Student: The target is an iron-sulfur cluster assembly accessory protein from Bacteroidales, possibly just one domain of it: MKLSEKAKKELTRVLDETGENANGIRIYNSQGCCGTSIQMDVASHAENGETAINIDGIDFYIENVLIETLTDVTLDHNGFGFLMNGLKKESGGCCC

The starting binder is a nanobody: QVQLQESGGGLVQTGGSLRLSCKASGRSFSYLLMAWSRQAPGKQREFVASINYLGGSTYYSGSVKGRFTVSRDNAKETVYLQMNDLKPEDSAVYYCAAAYSLTTYPPEGRYQYWGRGTQVTVSS

Modelled complex:
């Protein structure tokens, strides 16, 4: 996984603003009633089933099952939100 | 720490409109994903709508898409749910929720903060 300059700047800003309770970014697979998606959250450490990876000075805690999926992904930011370029998107109906 | 308080619930007729507000207090409101969920008696709580931390992306459940609009005012630390064309099926306790999530719709189990809920009752 790579970071665009915009994504790196925004992640740095977010982590600086969240203070002492977070030092990195968790990336995990979400299985909600409205479909499956890759989620990002602030975090302080890797949990079981996650691998800690430093990319451009930012610590990421990535679910092991996502490491291959994210290999060719570039994390970007368009001013309105984060984008995962190179990720094959899945969608489904809402059941909740 | 974030505290959430919903308001704007009440009784409304079928076809009517209602606007819910959720006032957040706490330091990181502008970096929180905000969402609305609802729970009718005897049913599981269900996702209604979410809005990303910048307000640039929104998501809706299929049952409310086209009728409900989520928005946020980061200066007022408030998120809104505009509910139009209300139906008896929309009757529920509506909950405001928040998470440190940089995406649009984390699963319900990842919301870190929840409000007490506000009752919406749609009469036929």
């Amino acid at each position: 996984m790579k970071l665009s300059e915009k994504a790196k700047k925004e992640l740095t800003r977010v982590l600086d603003e969240t203070g002492e309770n977070a030092n990195g970014i968790r990336i995990y697979n979400s299985q909600g009633c409205c479909g499956t998606s890759i989620q990002m959250d602030v975090a302080s450490h890797a949990e079981n089933g996650e691998t800690a990876i430093n990319i451009d000075g930012i610590d990421f805690y990535i679910e092991n099952v996502l490491i291959e999926t994210l290999t060719d992904v570039t994390l970007d930011h368009n001013g309105f939100g984060f984008l995962m370029n190179g990720l094959k998107k899945e969608s489904g109906g809402c059941c909740c | 720490q974030v505290q959430l308080q919903e308001s704007g619930g009440g009784l409304v007729q079928t076809g009517g409109s209602l606007r819910l507000s959720c006032k957040a207090s706490g330091r990181s409101f502008s970096y929180l994903l905000m969402a609305w969920s609802r729970q009718a008696p005897g049913k599981q709580r269900e996702f209604v709508a979410s809005i990303n931390y910048l307000g640039g992306s929104t998501y809706y459940s299929g049952s409310v898409k086209g009728r409900f609009t989520v928005s946020r005012d980061n200066a007022k630390e408030t998120v809104y749910l505009q509910m139009n064309d209300l139906k008896p099926e929309d009757s529920a306790v509506y909950y405001c929720a928040a998470a440190y999530s940089l995406t649009t719709y984390p699963p319900e189990g990842r919301y870190q903060y929840w409000g007490r809920g506000t009752q919406v009752t749609v009469s036929s």

How does it sit?

Tutor: The structures here are computed, and so is every effect on binding; nothing is measured. Numbering runs sequentially along each chain, without an antibody scheme.

In CDR1, Y31 lies against the target's helical R13, V14 and E17. In CDR2, Y53 hydrogen-bonds to target E10 and H77 and rests on F82, while N52 and L54 engage the target's loop at F80. In CDR3, Y100 touches target T18 and V42, L102 nestles among V14, M40 and F82, and T103 and Y105 bond to Q39. Further along, P107 rests on target Y28 and S30, and R110 sits near the like-charged R26.

Student: What does the first step, Y53L, do?

Tutor: Predicted affinity is lower, and no reliable pose emerges. Leucine cannot hydrogen-bond to target E10 and H77, and has no ring to set against F82. Either loss could matter. The start remains the running best.

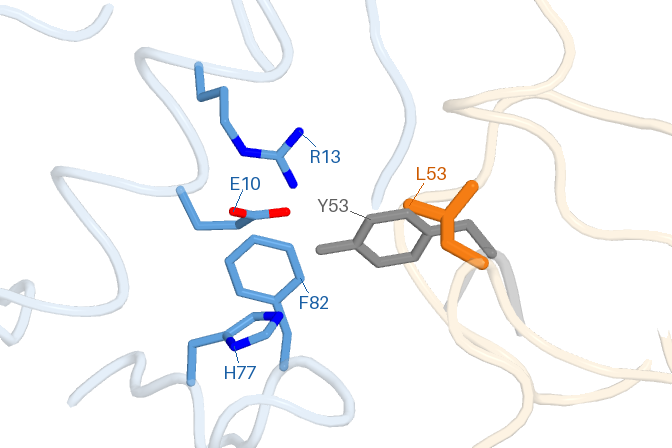
Y53L overlaid on the earlier pose near target E10, R13, H77 and F82, with the old side chain gray, the new one orange and target residues blue. The close-ups each come from a single predicted structure, whose polar contacts are dashed; the description keeps to bonds found in a majority of the models.

Student: And Y59H, also in CDR2?

Tutor: The prediction is essentially unchanged. Neither residue keeps a lasting contact with the target, which probably explains the indifference. The substitution is not kept.

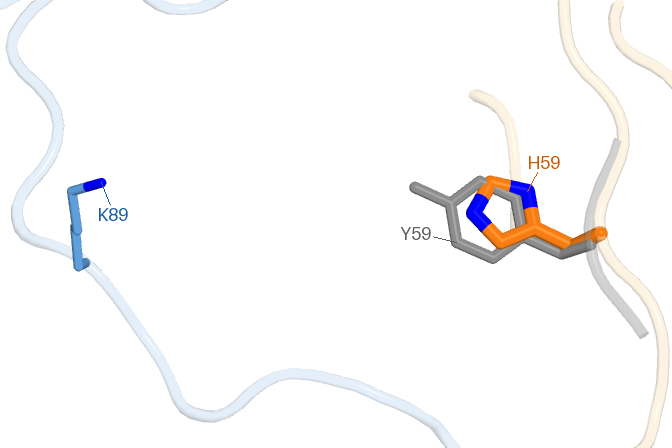
Y59H with target K89.

Student: What about N52F with P107N?

Tutor: The pair comes out behind in the prediction, with an uncertain pose. Phenylalanine cannot make N52's hydrogen bond to the target's F80 backbone, and a polar asparagine replaces the proline ring lying on target Y28 and S30. Either could be responsible.

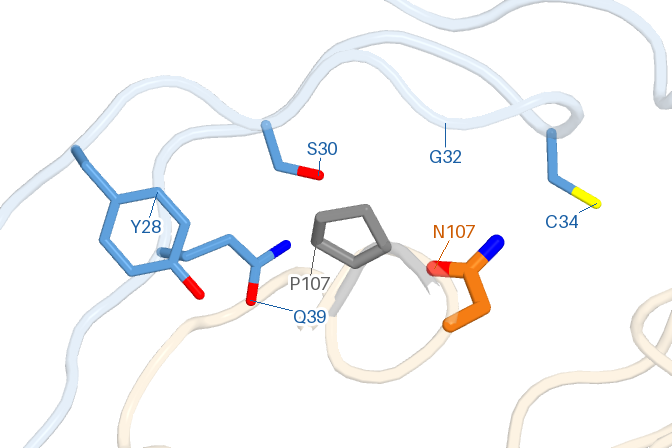
P107N placed on the earlier pose near target Y28, S30 and Q39.

Student: Suppose P107N comes with S101D instead.

Tutor: That is predicted to impair binding, again without a dependable pose. S101 only grazes target Q39, M40 and D41, and an aspartate there might repel D41. P107N is common to both pairs, which makes it suspect, but neither isolates it.

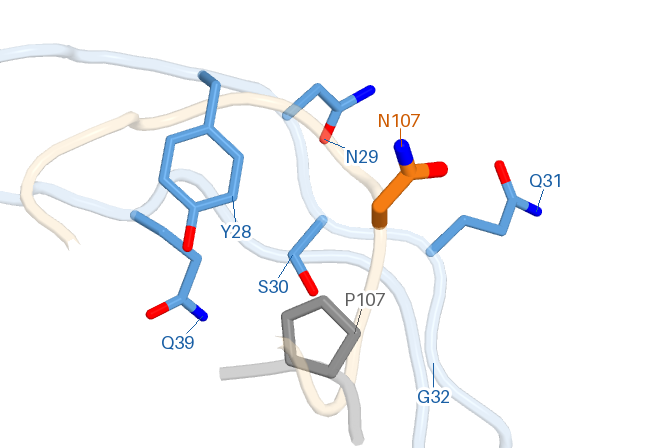
P107N superimposed on the earlier pose beside target Y28, S30 and Q39.

Student: How do Y31K and Y53H fare?

Tutor: The modelled interface deteriorates, and the binder's placement is unclear. Lysine gives up the ring covering target R13, V14 and E17, and brings positive charge near R13. Histidine may be too short to reach both E10 and H77. Their effects cannot be separated, and the start still stands.

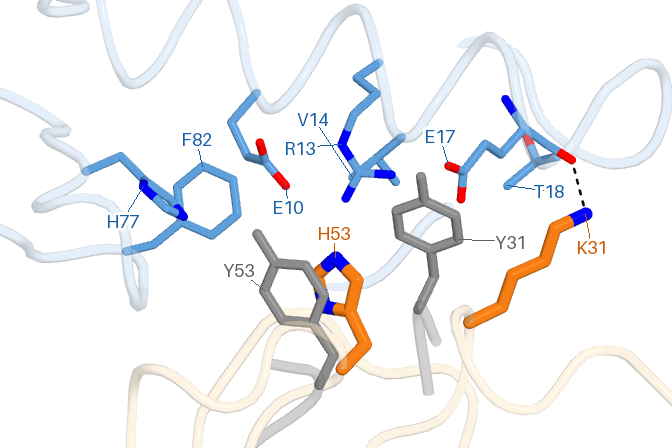
Y31K and Y53H with target E10, R13, V14, E17, H77 and F82.

Student: What happens with Y105N in CDR3?

Tutor: Predicted affinity is higher, making this the running best. Tyrosine bonds to target Q39 only through its backbone; asparagine keeps that bond and adds one from its side chain. A compact amide seems to suit the glutamine. Elsewhere, binder Y31 gains a hydrogen bond to E17 and Y100 a backbone bond to V42, though L102 loses touch with V14.

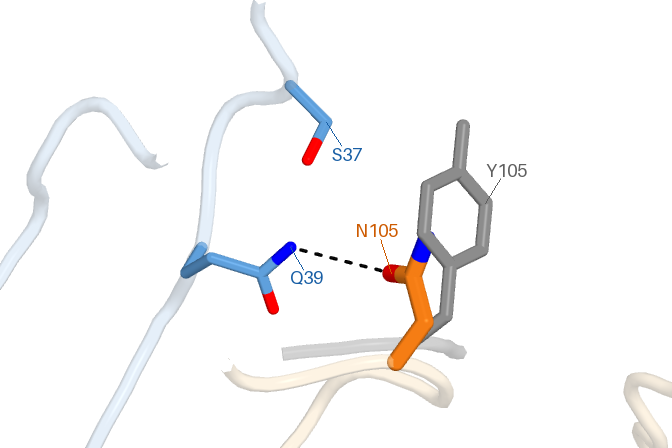
Y105N beside target S37 and Q39.

Student: Building on that, S101W?

Tutor: It comes out far behind in the prediction, and no trustworthy pose is found. The serine just brushes target M40 and D41. Tryptophan probably cannot fit so close to the strand that its neighbours bond to. A lightly touching residue need not have room to grow.

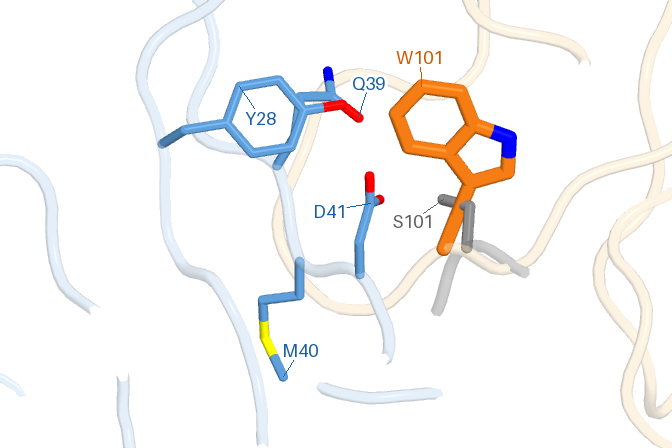
S101W laid onto the earlier pose near target Y28, Q39, M40 and D41.

Student: And L102M, next door?

Tutor: Predicted affinity is lower. Methionine preserves the backbone bond to target M40 and the packing on M40 and F82, and also reaches I25 and D41, while binder S101 gains a bond to D41. These contacts don't explain the decline. Perhaps branched leucine fits this hydrophobic site better than a flexible chain, so it stays.

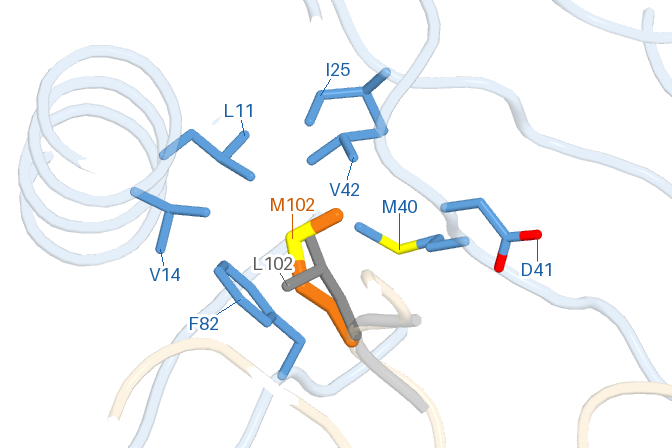
L102M among target I25, M40, D41 and F82.

Student: What does Y100R do?

Tutor: The prediction hardly moves, and the running best is unchanged. Arginine loses the ring's contact with target T18 but retains the backbone bond to V42. That suggests the main chain matters more here than the side chain.

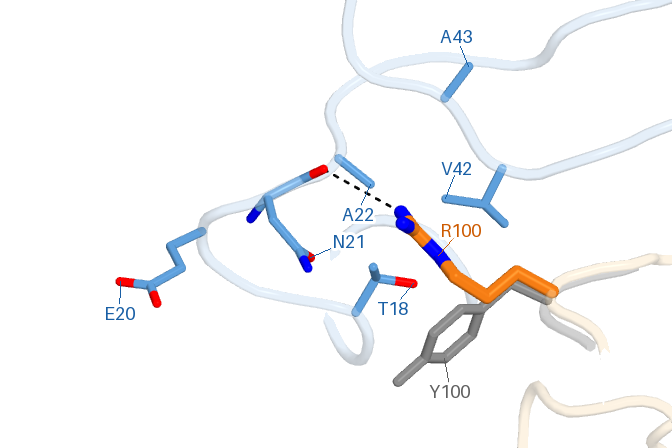
Y100R near target T18 and V42.

Student: Then Y100H together with T103S?

Tutor: The modelled interface improves, and both carry forward. Histidine also leaves target T18 while holding the V42 backbone bond. Serine keeps threonine's bond to Q39 and trades packing on M40 for a hydrogen bond to its backbone, and binder L102 regains V14. Losing a methyl may let the hydroxyl approach the strand, though neither substitution can take sole credit.

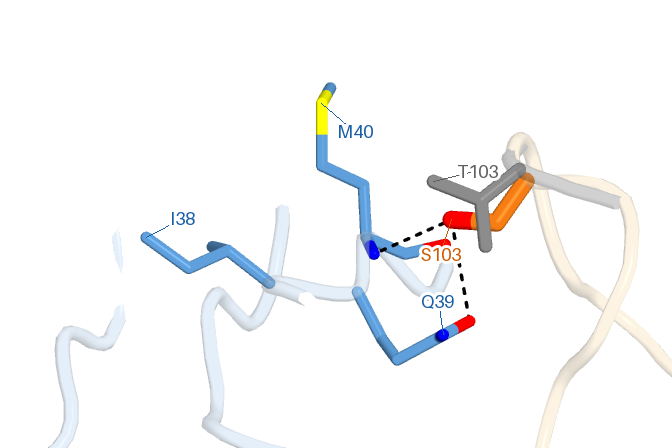
T103S against target I38, Q39 and M40.

Student: In CDR1, what about S30R and Y31S?

Tutor: They come out ahead in the prediction and join the running best. Binder S30 has no stable contact, whereas arginine forms a salt bridge with target E17 and a backbone hydrogen bond to R13, despite their like charges. S31 gives up the tyrosine's packing and bonds along the helix, and bonds to T18 instead. Binder Y53 also gains packing on E10, while L102 loses some on V42. Polar contacts may suit this charged helix face, but the two changes act together.

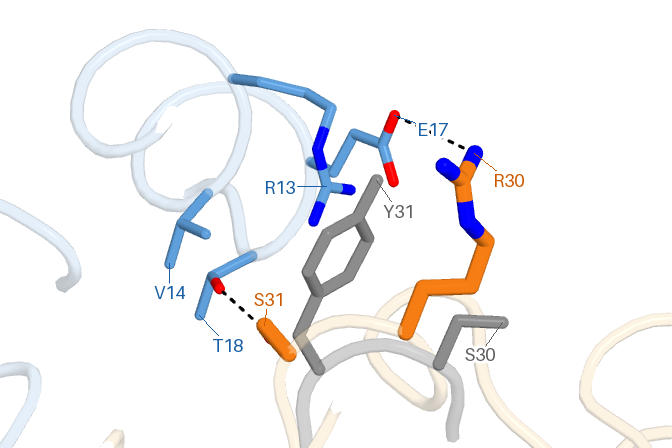
S30R and Y31S along target R13, V14, E17 and T18.

Student: How does P107G go?

Tutor: Predicted affinity is much lower, and the pose shifts. Glycine holds none of proline's contacts with target Y28 and S30. Proline probably supplies both a packing surface and stiffness for CDR3, and this time the position changes alone.

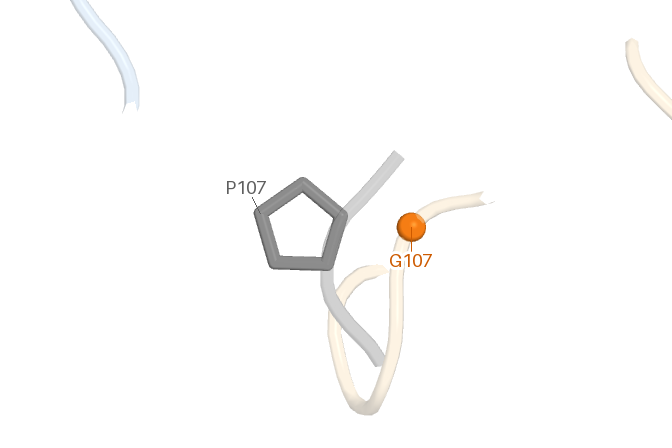
P107G with the old binder laid onto the new pose, and no target residue near enough to draw.

Student: And N52Y with N105Y?

Tutor: The modelled interface deteriorates sharply. Y52 leans on target G81 in place of the bond to the F80 backbone. Y105 loses the backbone bond to Q39, by now N105's only steady link, and merely skims S37 and Q39. Binder S101 gains a bond to D41, but S31 loses T18, Y53 loses V14 and P107 loses target S30. The larger rings may unsettle the whole fit, so both asparagines stay.

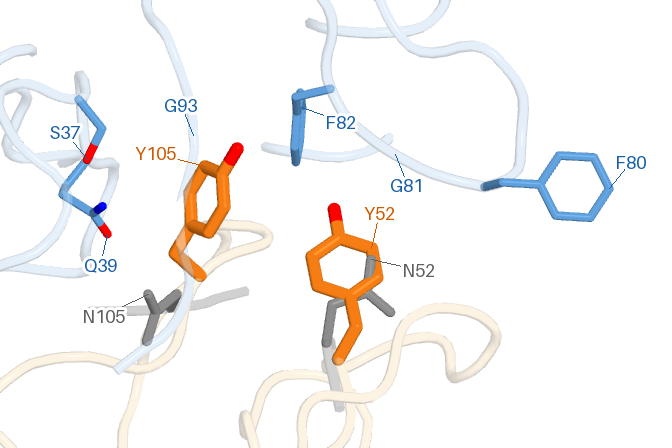
N52Y and N105Y with target S37, Q39, F80 and G81.

Student: What about R30K with Y59H?

Tutor: They finish about level in the prediction and are not adopted. Lysine rests against target E17 without arginine's salt bridge or the backbone bond to R13, so those links appear dispensable. Position 59 still only grazes the target's terminal cysteines.

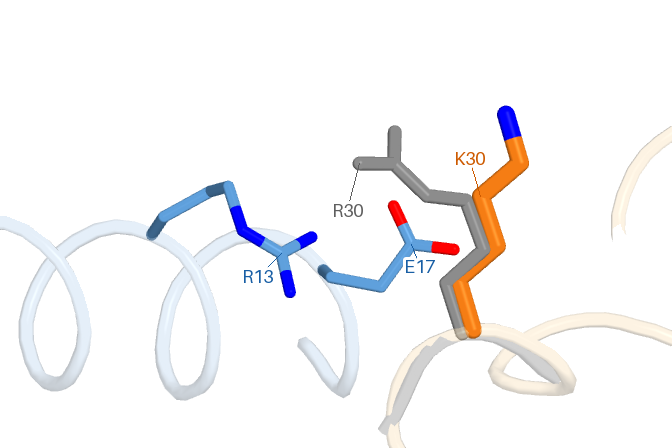
R30K beside target R13 and E17.

Student: And S31Y with H100Y?

Tutor: Restoring those tyrosines is predicted to impair binding. Y31 swaps serine's bond to target T18 for packing on V14 and E17 and a bond to E17. Y100 touches T18 again and keeps the V42 backbone bond. Binder S101 gains a bond to the M40 backbone, but Y53 loses packing on E10 and R110 loses a bond to Y28. The rings may gain local contact at a cost elsewhere, though which one is responsible is unresolved.

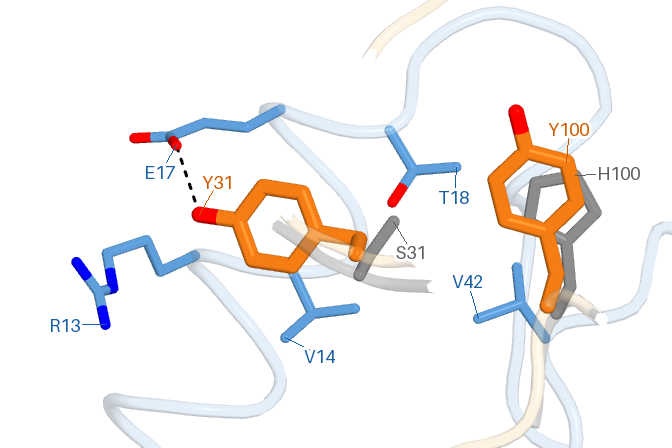
S31Y and H100Y near target V14, E17, T18 and V42.

Student: What does R110Y do?

Tutor: Predicted affinity falls steeply, with no convincing pose. In the running best, R110 forms a salt bridge with target D41 and both packs against and hydrogen-bonds to Y28. Tyrosine cannot supply the charge. Those interactions seem to outweigh any repulsion from target R26.

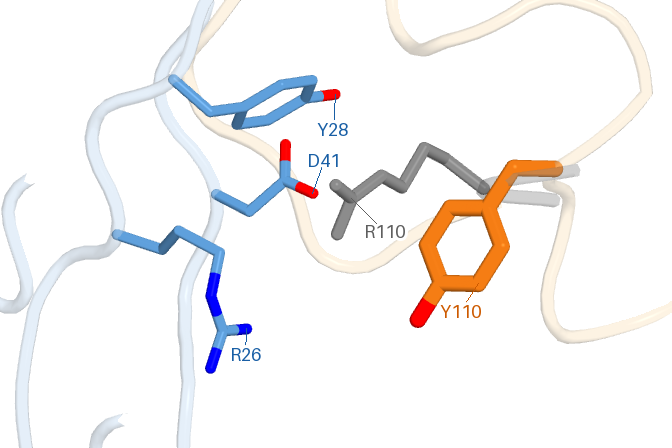
R110Y overlaid on the earlier pose near target R26, Y28 and D41.

Student: And R110K, paired with N52G?

Tutor: This comes out far behind in the prediction. Lysine is positive, yet makes no lasting target contact, and glycine loses the bond to the F80 backbone. Binder Y53 also lets go of V14, and P107 of target Y28 and S30. Arginine's flat guanidinium may matter beyond its charge, but N52G confounds the comparison.

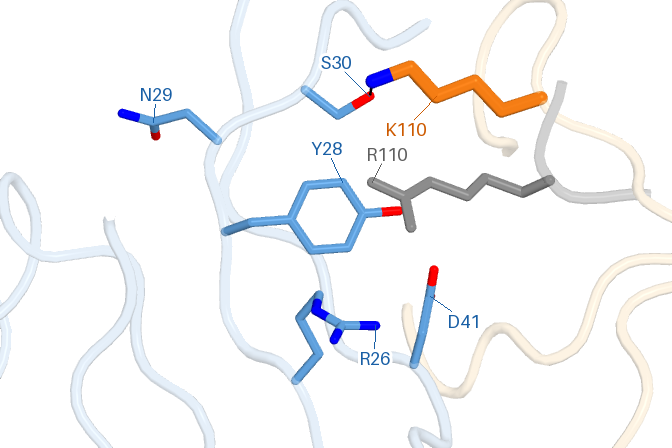
R110K near target R26, Y28 and D41.

Student: What about S28R with L102A?

Tutor: The pair is predicted to impair binding severely, leaving the pose in doubt. Alanine is too short to fill leucine's place among target V14, M40 and F82. Arginine might also crowd target T18, where binder S28 rests. Either may contribute, and neither is kept.

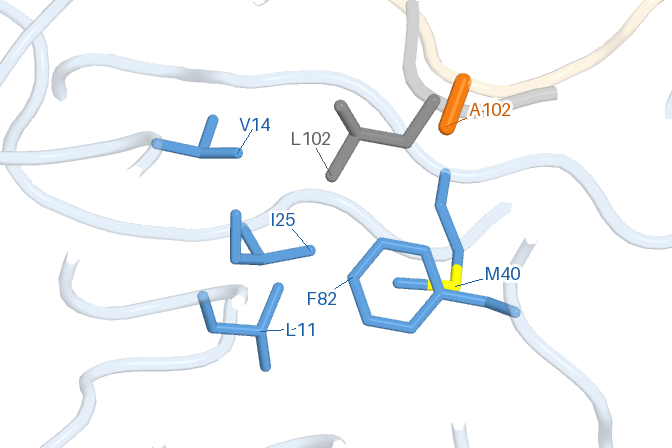
L102A placed on the earlier pose among target V14, I25, M40 and F82.

Student: Which design is best overall?

Tutor: The one carrying S30R, Y31S, Y100H, T103S and Y105N. Its predicted affinity is far higher than the start's, and its modelled interface is confident. Its sequence is: QVQLQESGGGLVQTGGSLRLSCKASGRSFRSLLMAWSRQAPGKQREFVASINYLGGSTYYSGSVKGRFTVSRDNAKETVYLQMNDLKPEDSAVYYCAAAHSLSTNPPEGRYQYWGRGTQVTVSS

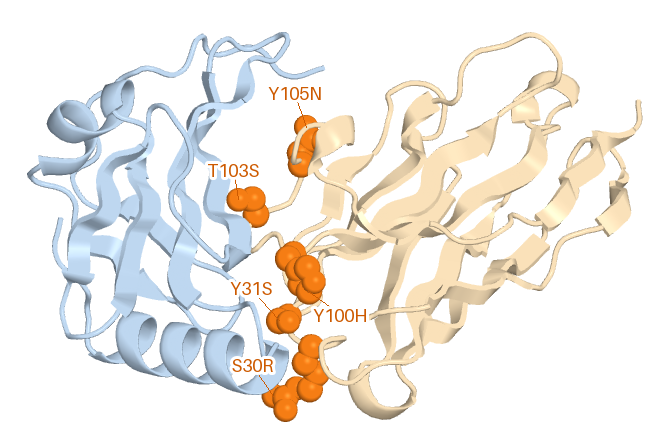
The final complex, target pale blue and binder pale orange, with side chains that differ from the start as orange spheres.

Student: So what does this target want from a binder?

Tutor: The predictions favor a CDR3 that hydrogen-bonds along the target's Q39 to V42 strand, through the backbone at binder positions 100, 102 and 105, with compact polar residues at 103 and 105. They favor leucine at 102 for the hydrophobic patch of V14, M40 and F82, proline at 107 against Y28, and arginine at 110 spanning Y28 and D41.

In CDR2, they favor tyrosine at 53 to reach target E10, H77 and F82, and probably asparagine at 52 for the F80 backbone, though that position never changes alone. Along the target's helix, the preferred combination is a long basic residue at binder position 30, near E17, and serine at 31, near T18.

Position 59 tolerates histidine, and 100 tolerates arginine. The predictions argue against bulk at 101, methionine at 102, glycine at 107, leucine at 53 and tyrosine at 110, and against restoring tyrosines at both 31 and 100 just to cover more of the target.